# Designing a helical minibinder for BgtE-20001

The target, BgtE-20001 from Blumeria graminis: MKNFGLLSLVTVLSSSLSIFAQPNYNCMGEVIPGIKLESMINGEYNSLIQSGKRHDSFNSDERFGKIQIELVARNPPYEGWDVVFEATFNMHKIITKAEASSRGHTVPCYPVTRVD

The starting binder, 84 residues long: QLQDLISALRQRLKQLESIMQQLEDQKEEIERQIAELGDDDEDDEFRKMYLLFQYYMVDDNKEEYREQYEQVQAALEEAERAAQ

In silico complex, binder last:
Amino acid sequence: MKNFGLLSLVTVLSSSLSIFAQPNYNCMGEVIPGIKLESMINGEYNSLIQSGKRHDSFNSDERFGKIQIELVARNPPYEGWDVVFEATFNMHKIITKAEASSRGHTVPCYPVTRVD
Amino acid sequence: QLQDLISALRQRLKQLESIMQQLEDQKEEIERQIAELGDDDEDDEFRKMYLLFQYYMVDDNKEEYREQYEQVQAALEEAERAAQ
């Protein structure tokens, strides 16, 4: 019976690993892949830790760090615009805010389950 | 190892909560856009229908994450019982 329970825990662990992936985000019609977000957040998180930022600093449960991605919008009405995507993440690497800025305008970005 | 799994499941629940809140904020924004449209212009009627379609697509997306939330929550409860 322990072997049956252990197999169940391994299945849950495997699902948990895939569950930890960052969601894709839709910003002004552009989809930013979650795997890219995960890579950039991990890098910035590690950089902040190495520079001395601590988990018990103020507001770290909501705002620990930020990443930015520069892109060019391909879809109307923003086609051709230079856009800066910014994601704010907390000390658990959870994105708590995602926005796109272009030409003095800022709009929110939203998670999506599909890439297409 | 069991405590590591419990911690990982708790982090996933927090992530799913954040995702669902962001999608709820999106639904509220669509509701505001619908409320700003008039009701005596044919273009306004088409735009309202398009926004309602988007609203239900966002809600469907949120429901997919809510189902994941329930699955992770059940797994966490099982893991916590096994740790007692």
């Amino acid at each position: 019976m322990k072997n049956f329970g252990l197999l169940s825990l391994v299945t849950v662990l495997s699902s948990s690993l895939s569950i930890f992936a960052q969601p894709n985000y839709n910003c002004m019609g552009e989809v930013i892949p979650g795997i890219k977000l995960e890579s950039m957040i991990n890098g910035e998180y590690n950089s902040l830790i190495q520079s001395g930022k601590r988990h018990d600093s103020f507001n770290s449960d909501e705002r620990f760090g930020k990443i930015q991605i520069e892109l060019v919008a391909r879809n109307p009405p923003y086609e051709g615009w230079d856009v800066v995507f910014e994601a704010t993440f907390n000390m658990h690497k959870i994105i708590t805010k995602a926005e796109a800025s272009s030409r003095g305008h800022t709009v929110p970005c939203y998670p999506v389950t599909r890439v297409d | 190892q069991l405590q590591d799994l419990i911690s990982a499941l708790r982090q996933r629940l927090k992530q799913l909560e954040s995702i669902m809140q962001q999608l709820e904020d999106q639904k509220e924004e669509i509701e505001r856009q619908i409320a700003e449209l008039g009701d005596d212009d044919e273009d306004d009627e088409f735009r309202k229908m398009y926004l309602l379609f988007q609203y239900y697509m966002v809600d469907d997306n949120k429901e997919e994450y809510r189902e994941q939330y329930e699955q992770v929550q059940a797994a966490l409860e099982e893991a916590e019982r096994a740790a007692q």

The binder's first helix runs along target I19–Y25 and H92–I95, and both helices meet the target's Y110–T113 loop. The site combines hydrophobic side chains with backbone groups available for hydrogen bonding. Every structure and binding outcome here comes from computation, not experiment.

Each mutant alters the template, the best design so far.

## 1. E78→R

Q: Binder E78, in helix 2, has no lasting target contact. Does E78→R leave affinity intact?

A: Yes, predicted affinity is intact. Arginine reaches target L9, while binder R12 loses its hydrogen bond to the target's I19 backbone. The template stays.

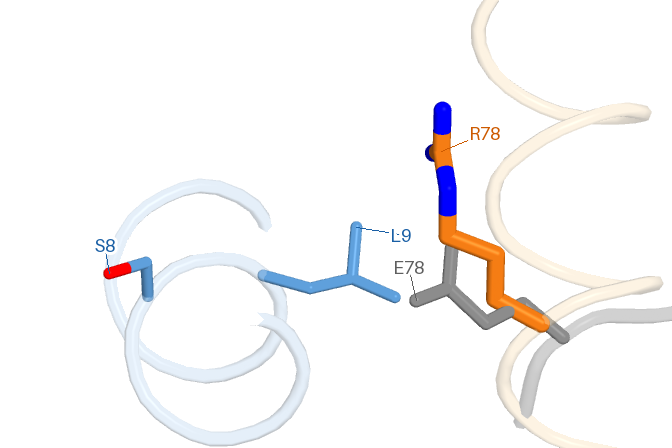
E78→R near target S8 and L9, with the old side chain gray, the new one orange and target residues blue. Only one of the repeated predictions is pictured each time, with dashes for its possible hydrogen bonds; the text counts only contacts that most of the models share.

## 2. Q26→A

Q: Binder Q26, in helix 1, rests against target Y110. Does Q26→A tend to improve or spoil binding?

A: It improves predicted binding greatly. Alanine still touches Y110, binder L23 and V58 join it there, and binder E29 reaches target P108, although binder A8 and R12 lose contacts. A small side chain probably lets the helices settle closer around the ring. This becomes the template.

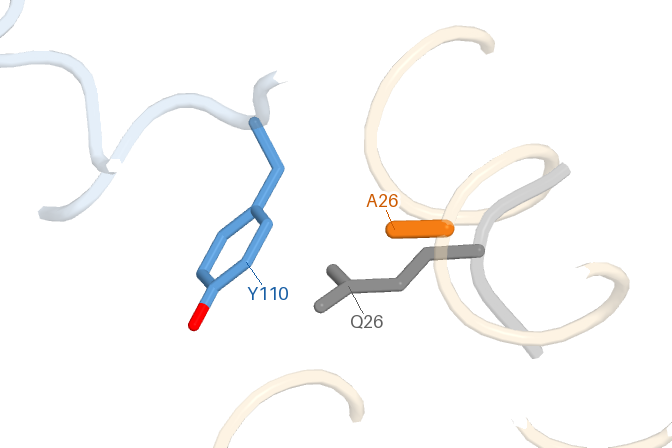
Q26→A beside target Y110.

## 3. Q11→R

Q: Binder Q11, in helix 1, only grazes target H92 and I94. What's the binding outcome of Q11→R?

A: A predicted improvement. Arginine hydrogen-bonds to the backbone of target I19 and H92 and lies against target I19 and I94. Its length and hydrogen-bond donors likely let it bridge these two segments. The change is carried forward.

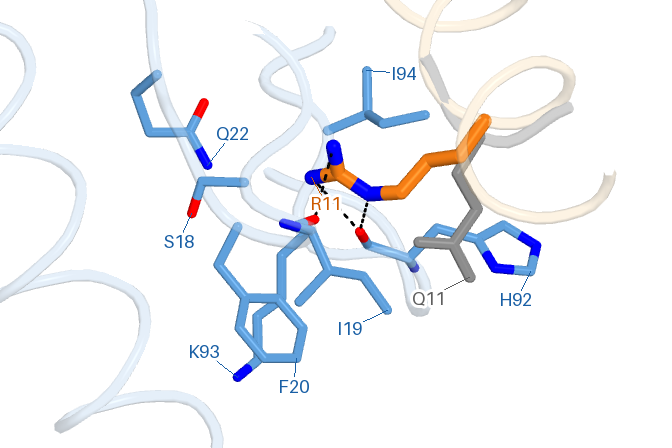
Q11→R among target I19, F20, H92 and I94.

## 4. R81→K

Q: Binder R81, late in helix 2, holds no regular target contact. Is binding worse or better with R81→K?

A: Neither, as modelled. Lysine keeps the charge and also stays clear of the target. The template stands.

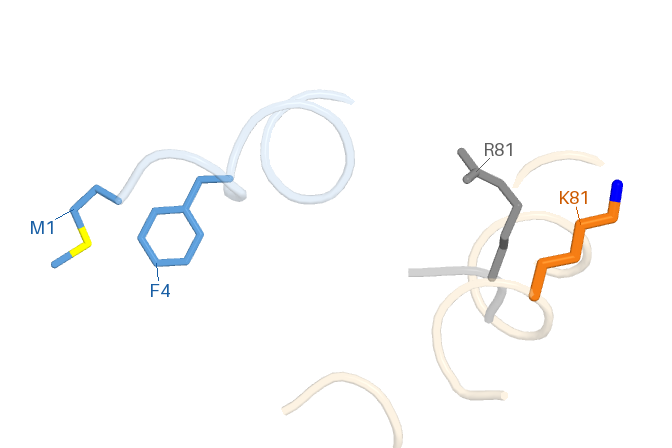
R81→K near target M1 and F4.

## 5. A26→I

Q: Binder A26 sits against target Y110. Does affinity survive A26→I?

A: No, predicted affinity drops sharply. Isoleucine touches target P108 as well as Y110, but binder E29 loses P108 and binder Y50 loses a hydrogen bond to the target's P76 backbone. The branched side chain probably wedges the surfaces apart. Alanine stays.

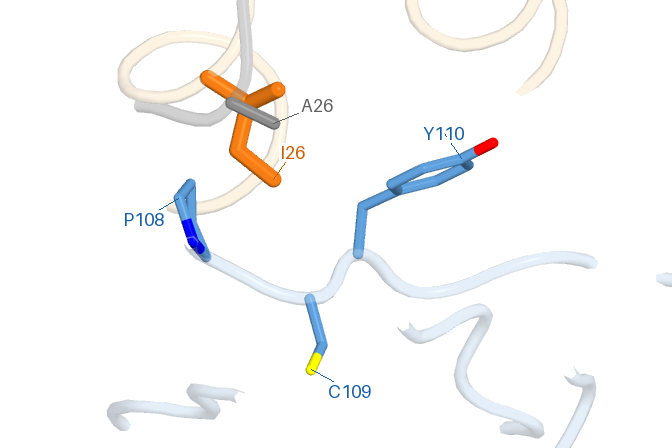
A26→I beside target P108, C109 and Y110.

## 6. Y65→W

Q: Binder Y65, in helix 2, covers target P111, V112 and T113 and hydrogen-bonds to the V112 backbone. Would Y65→W help or harm binding?

A: It seems to do neither in the prediction. Tryptophan keeps V112 and T113 and reaches target P23, but gives up P111 and the hydrogen bond. The trade appears even, and tyrosine stays.

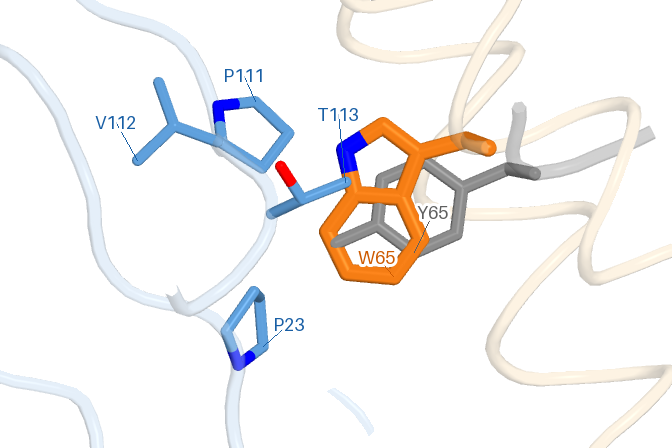
Y65→W with target P23, P111, V112 and T113.

## 7. R81→E

Q: Binder R81 stands clear of the target. What's the binding outcome of R81→E?

A: No meaningful predicted shift. Glutamate finds no partner either, which suggests that charge matters little here. The template is unchanged.

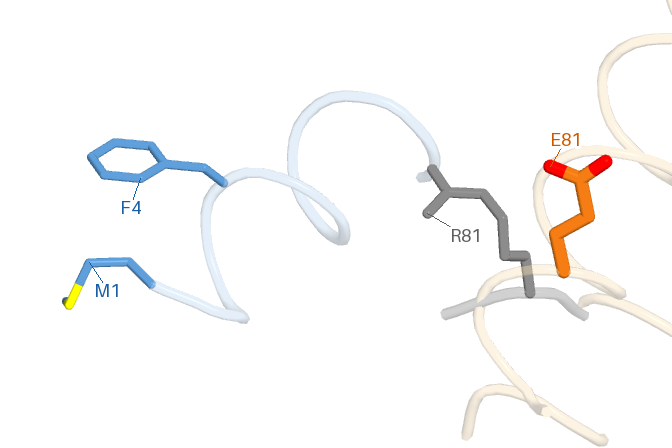
R81→E near target M1 and F4.

## 8. A75→M

Q: Binder A75, in helix 2, brushes target L9 and L13. Is binding worse or better with A75→M?

A: Predicted binding is about the same. Methionine meets target V12, but this hydrophobic contact outside the main site apparently adds little. Alanine remains.

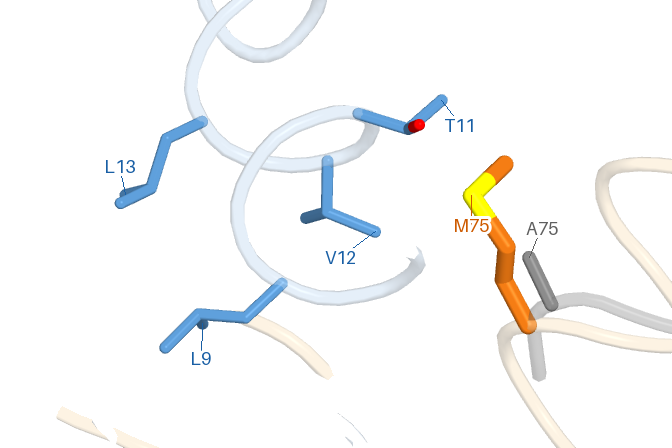
A75→M near target L9, V12 and L13.

## 9. E29→G

Q: Binder E29, in helix 1, leans on target P108. Does E29→G leave affinity intact?

A: Predicted affinity actually increases. Glycine itself has no persistent contact, but binder F46 now meets target P76 and P77, and binder Y50 moves its hydrogen bond from the backbone of target P76 to that of target G29. Removing the side chain may let this end of the binder seat better, despite glycine's usual cost to a helix. This is the new template.

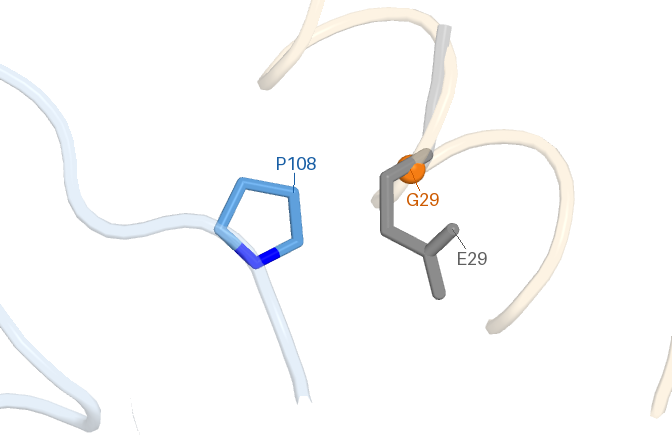
E29→G beside target P108.

## 10. K14→I

Q: Binder K14, in helix 1, only skims target I94. Does K14→I tend to improve or spoil binding?

A: It tends to spoil predicted binding. Isoleucine sits against I94, but binder F46 loses target P76 and P77, and binder Y50 loses its bond to target G29. Lysine's charge may suit nearby target D61, though no salt bridge is seen. Lysine stays.

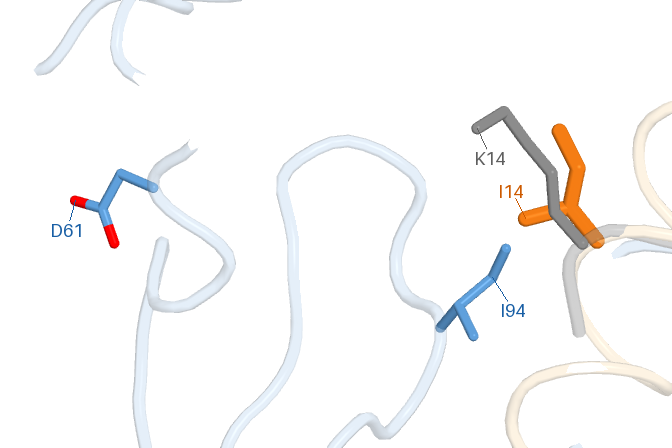
K14→I near target D61 and I94.

## 11. Y65→N

Q: Binder Y65 spans target P111–T113 and bonds to the V112 backbone. What's the binding outcome of Y65→N?

A: No real shift is predicted. Asparagine touches only T113, and binder E64 loses its hydrogen bond to that residue, while binder A8 and R12 regain target F20 and I19, respectively. The aromatic ring seems dispensable, but the template keeps it.

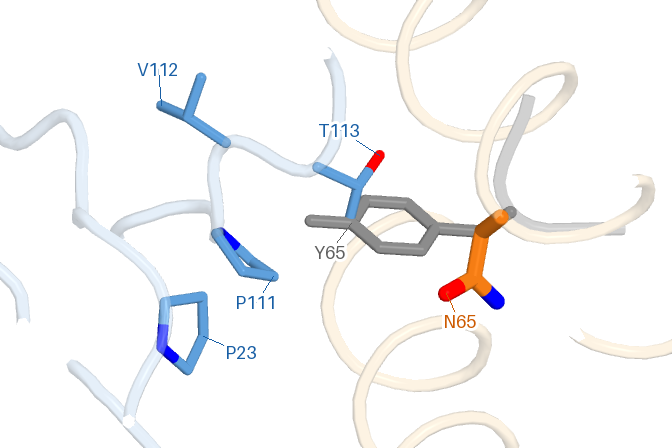
Y65→N with target P23, P111, V112 and T113.

## 12. E64→N

Q: Binder E64, in helix 2, touches and hydrogen-bonds to target T113. Is binding worse or better with E64→N?

A: Worse, by prediction. Asparagine keeps the touch but loses the bond, perhaps because it is shorter and uncharged. That bond also disappears with Y65→N at no clear cost, so it may not be the whole explanation. Glutamate stays.

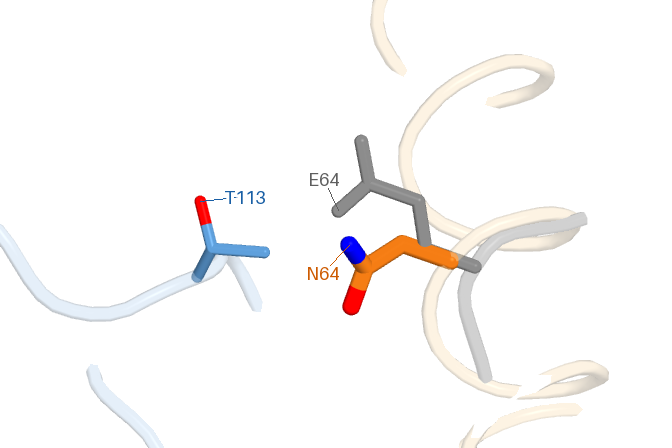
E64→N beside target T113.

## 13. Q71→E

Q: Binder Q71, in helix 2, has no stable target partner. Does Q71→E preserve affinity?

A: Yes, computed affinity holds. Glutamate is similar in size and equally uninvolved. The template carries on.

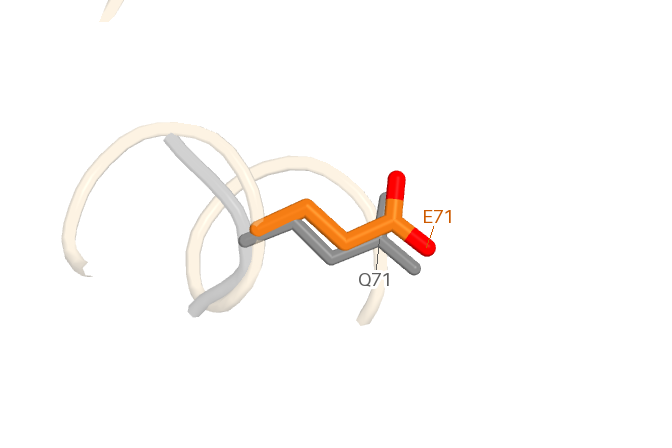
Q71→E, with no target residue close enough to draw.

## 14. V58→N

Q: Binder V58, in helix 2, nestles against target Y110. Is V58→N likely to improve or spoil binding?

A: It is predicted to spoil it. Asparagine still meets Y110, but binder Y50 loses target Y78, and binder N61 loses its bond to the target's T113 backbone. A polar amide probably suits the aromatic ring less well than valine, which stays.

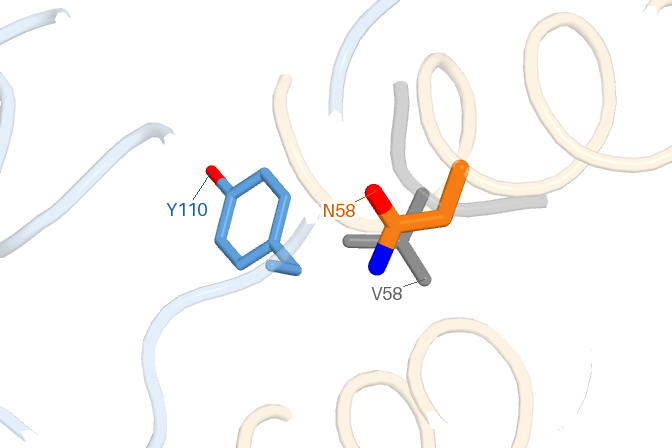
V58→N beside target Y110.

## 15. K14→Y

Q: Binder K14 makes glancing contact with target I94. What's the binding outcome of K14→Y?

A: A predicted reduction. Tyrosine lies against I94 with no other contact lost, so the contacts do not explain it. Like isoleucine, it removes a flexible, positively charged side chain, which may be the common cost. Lysine is retained.

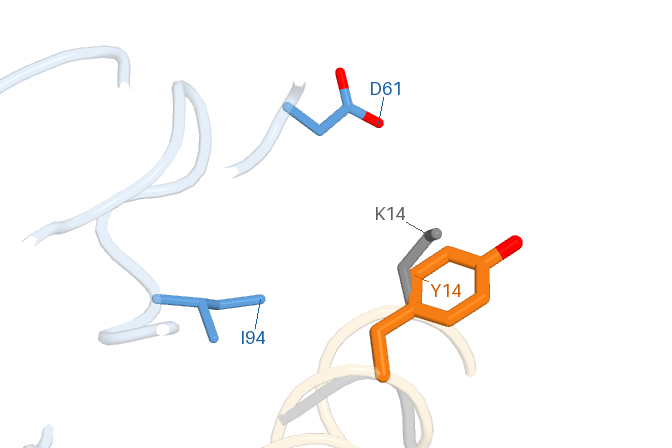
K14→Y near target D61 and I94.

## 16. Q15→W

Q: Binder Q15, in helix 1, hydrogen-bonds to the target's A21 backbone and touches target I94. Is binding worse or better with Q15→W?

A: Far worse, as modelled. Tryptophan loses both interactions and meets target P23 instead. Binder R11 also loses its side-chain contact with target I19, and binder Q54 its hydrogen bond to target Y110. The bulky ring probably cannot fit where the slim amide does. Glutamine stays.

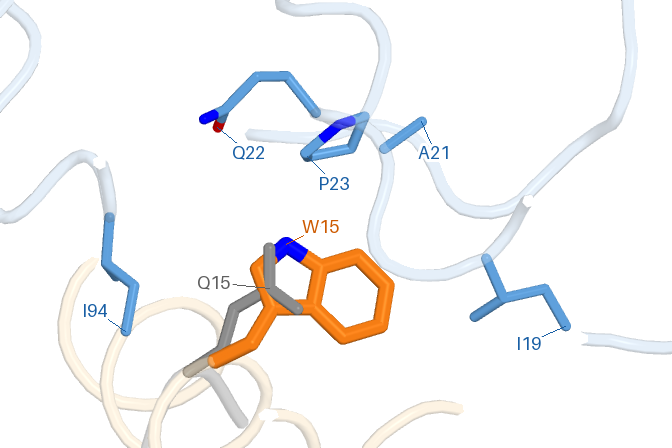
Q15→W among target A21, P23 and I94.

## What the target wants

The best design combines Q26→A, Q11→R and E29→G, and is predicted to bind far better than the starting binder.

Its sequence: QLQDLISALRRRLKQLESIMQQLEDAKEGIERQIAELGDDDEDDEFRKMYLLFQYYMVDDNKEEYREQYEQVQAALEEAERAAQ

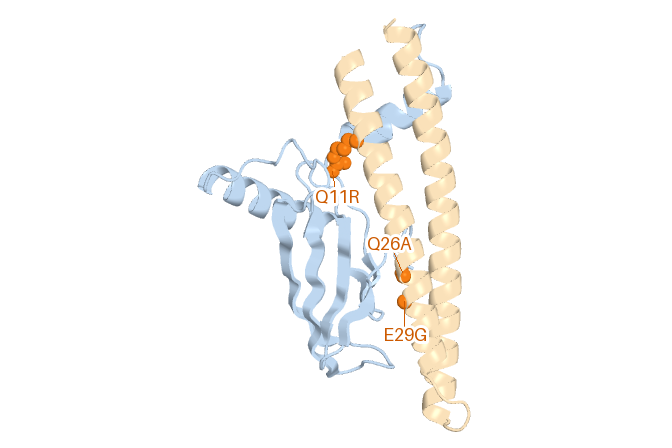
The final complex, with the target pale blue, the binder pale orange and the changed side chains as orange spheres.

The predictions favor hydrogen-bond donors that reach the target's backbone: long arginine at binder position 11 and slim glutamine at 15. Around target Y110 and P108, they favor close approach, with alanine at binder 26, glycine at 29 and hydrophobic valine at 58. They also favor keeping binder K14 and E64 charged.

Binder S18, I19, Q22, L23, F46, Y50, Q54 and N61 contribute further modelled contacts, but their preferences are untested. Binder positions 65, 71, 75, 78 and 81 tolerate the changes tried.

The predictions argue against bulk at binder 15 or 26, hydrophobic replacements at 14, and asparagine at 58 or 64, even when the new side chain still touches the target.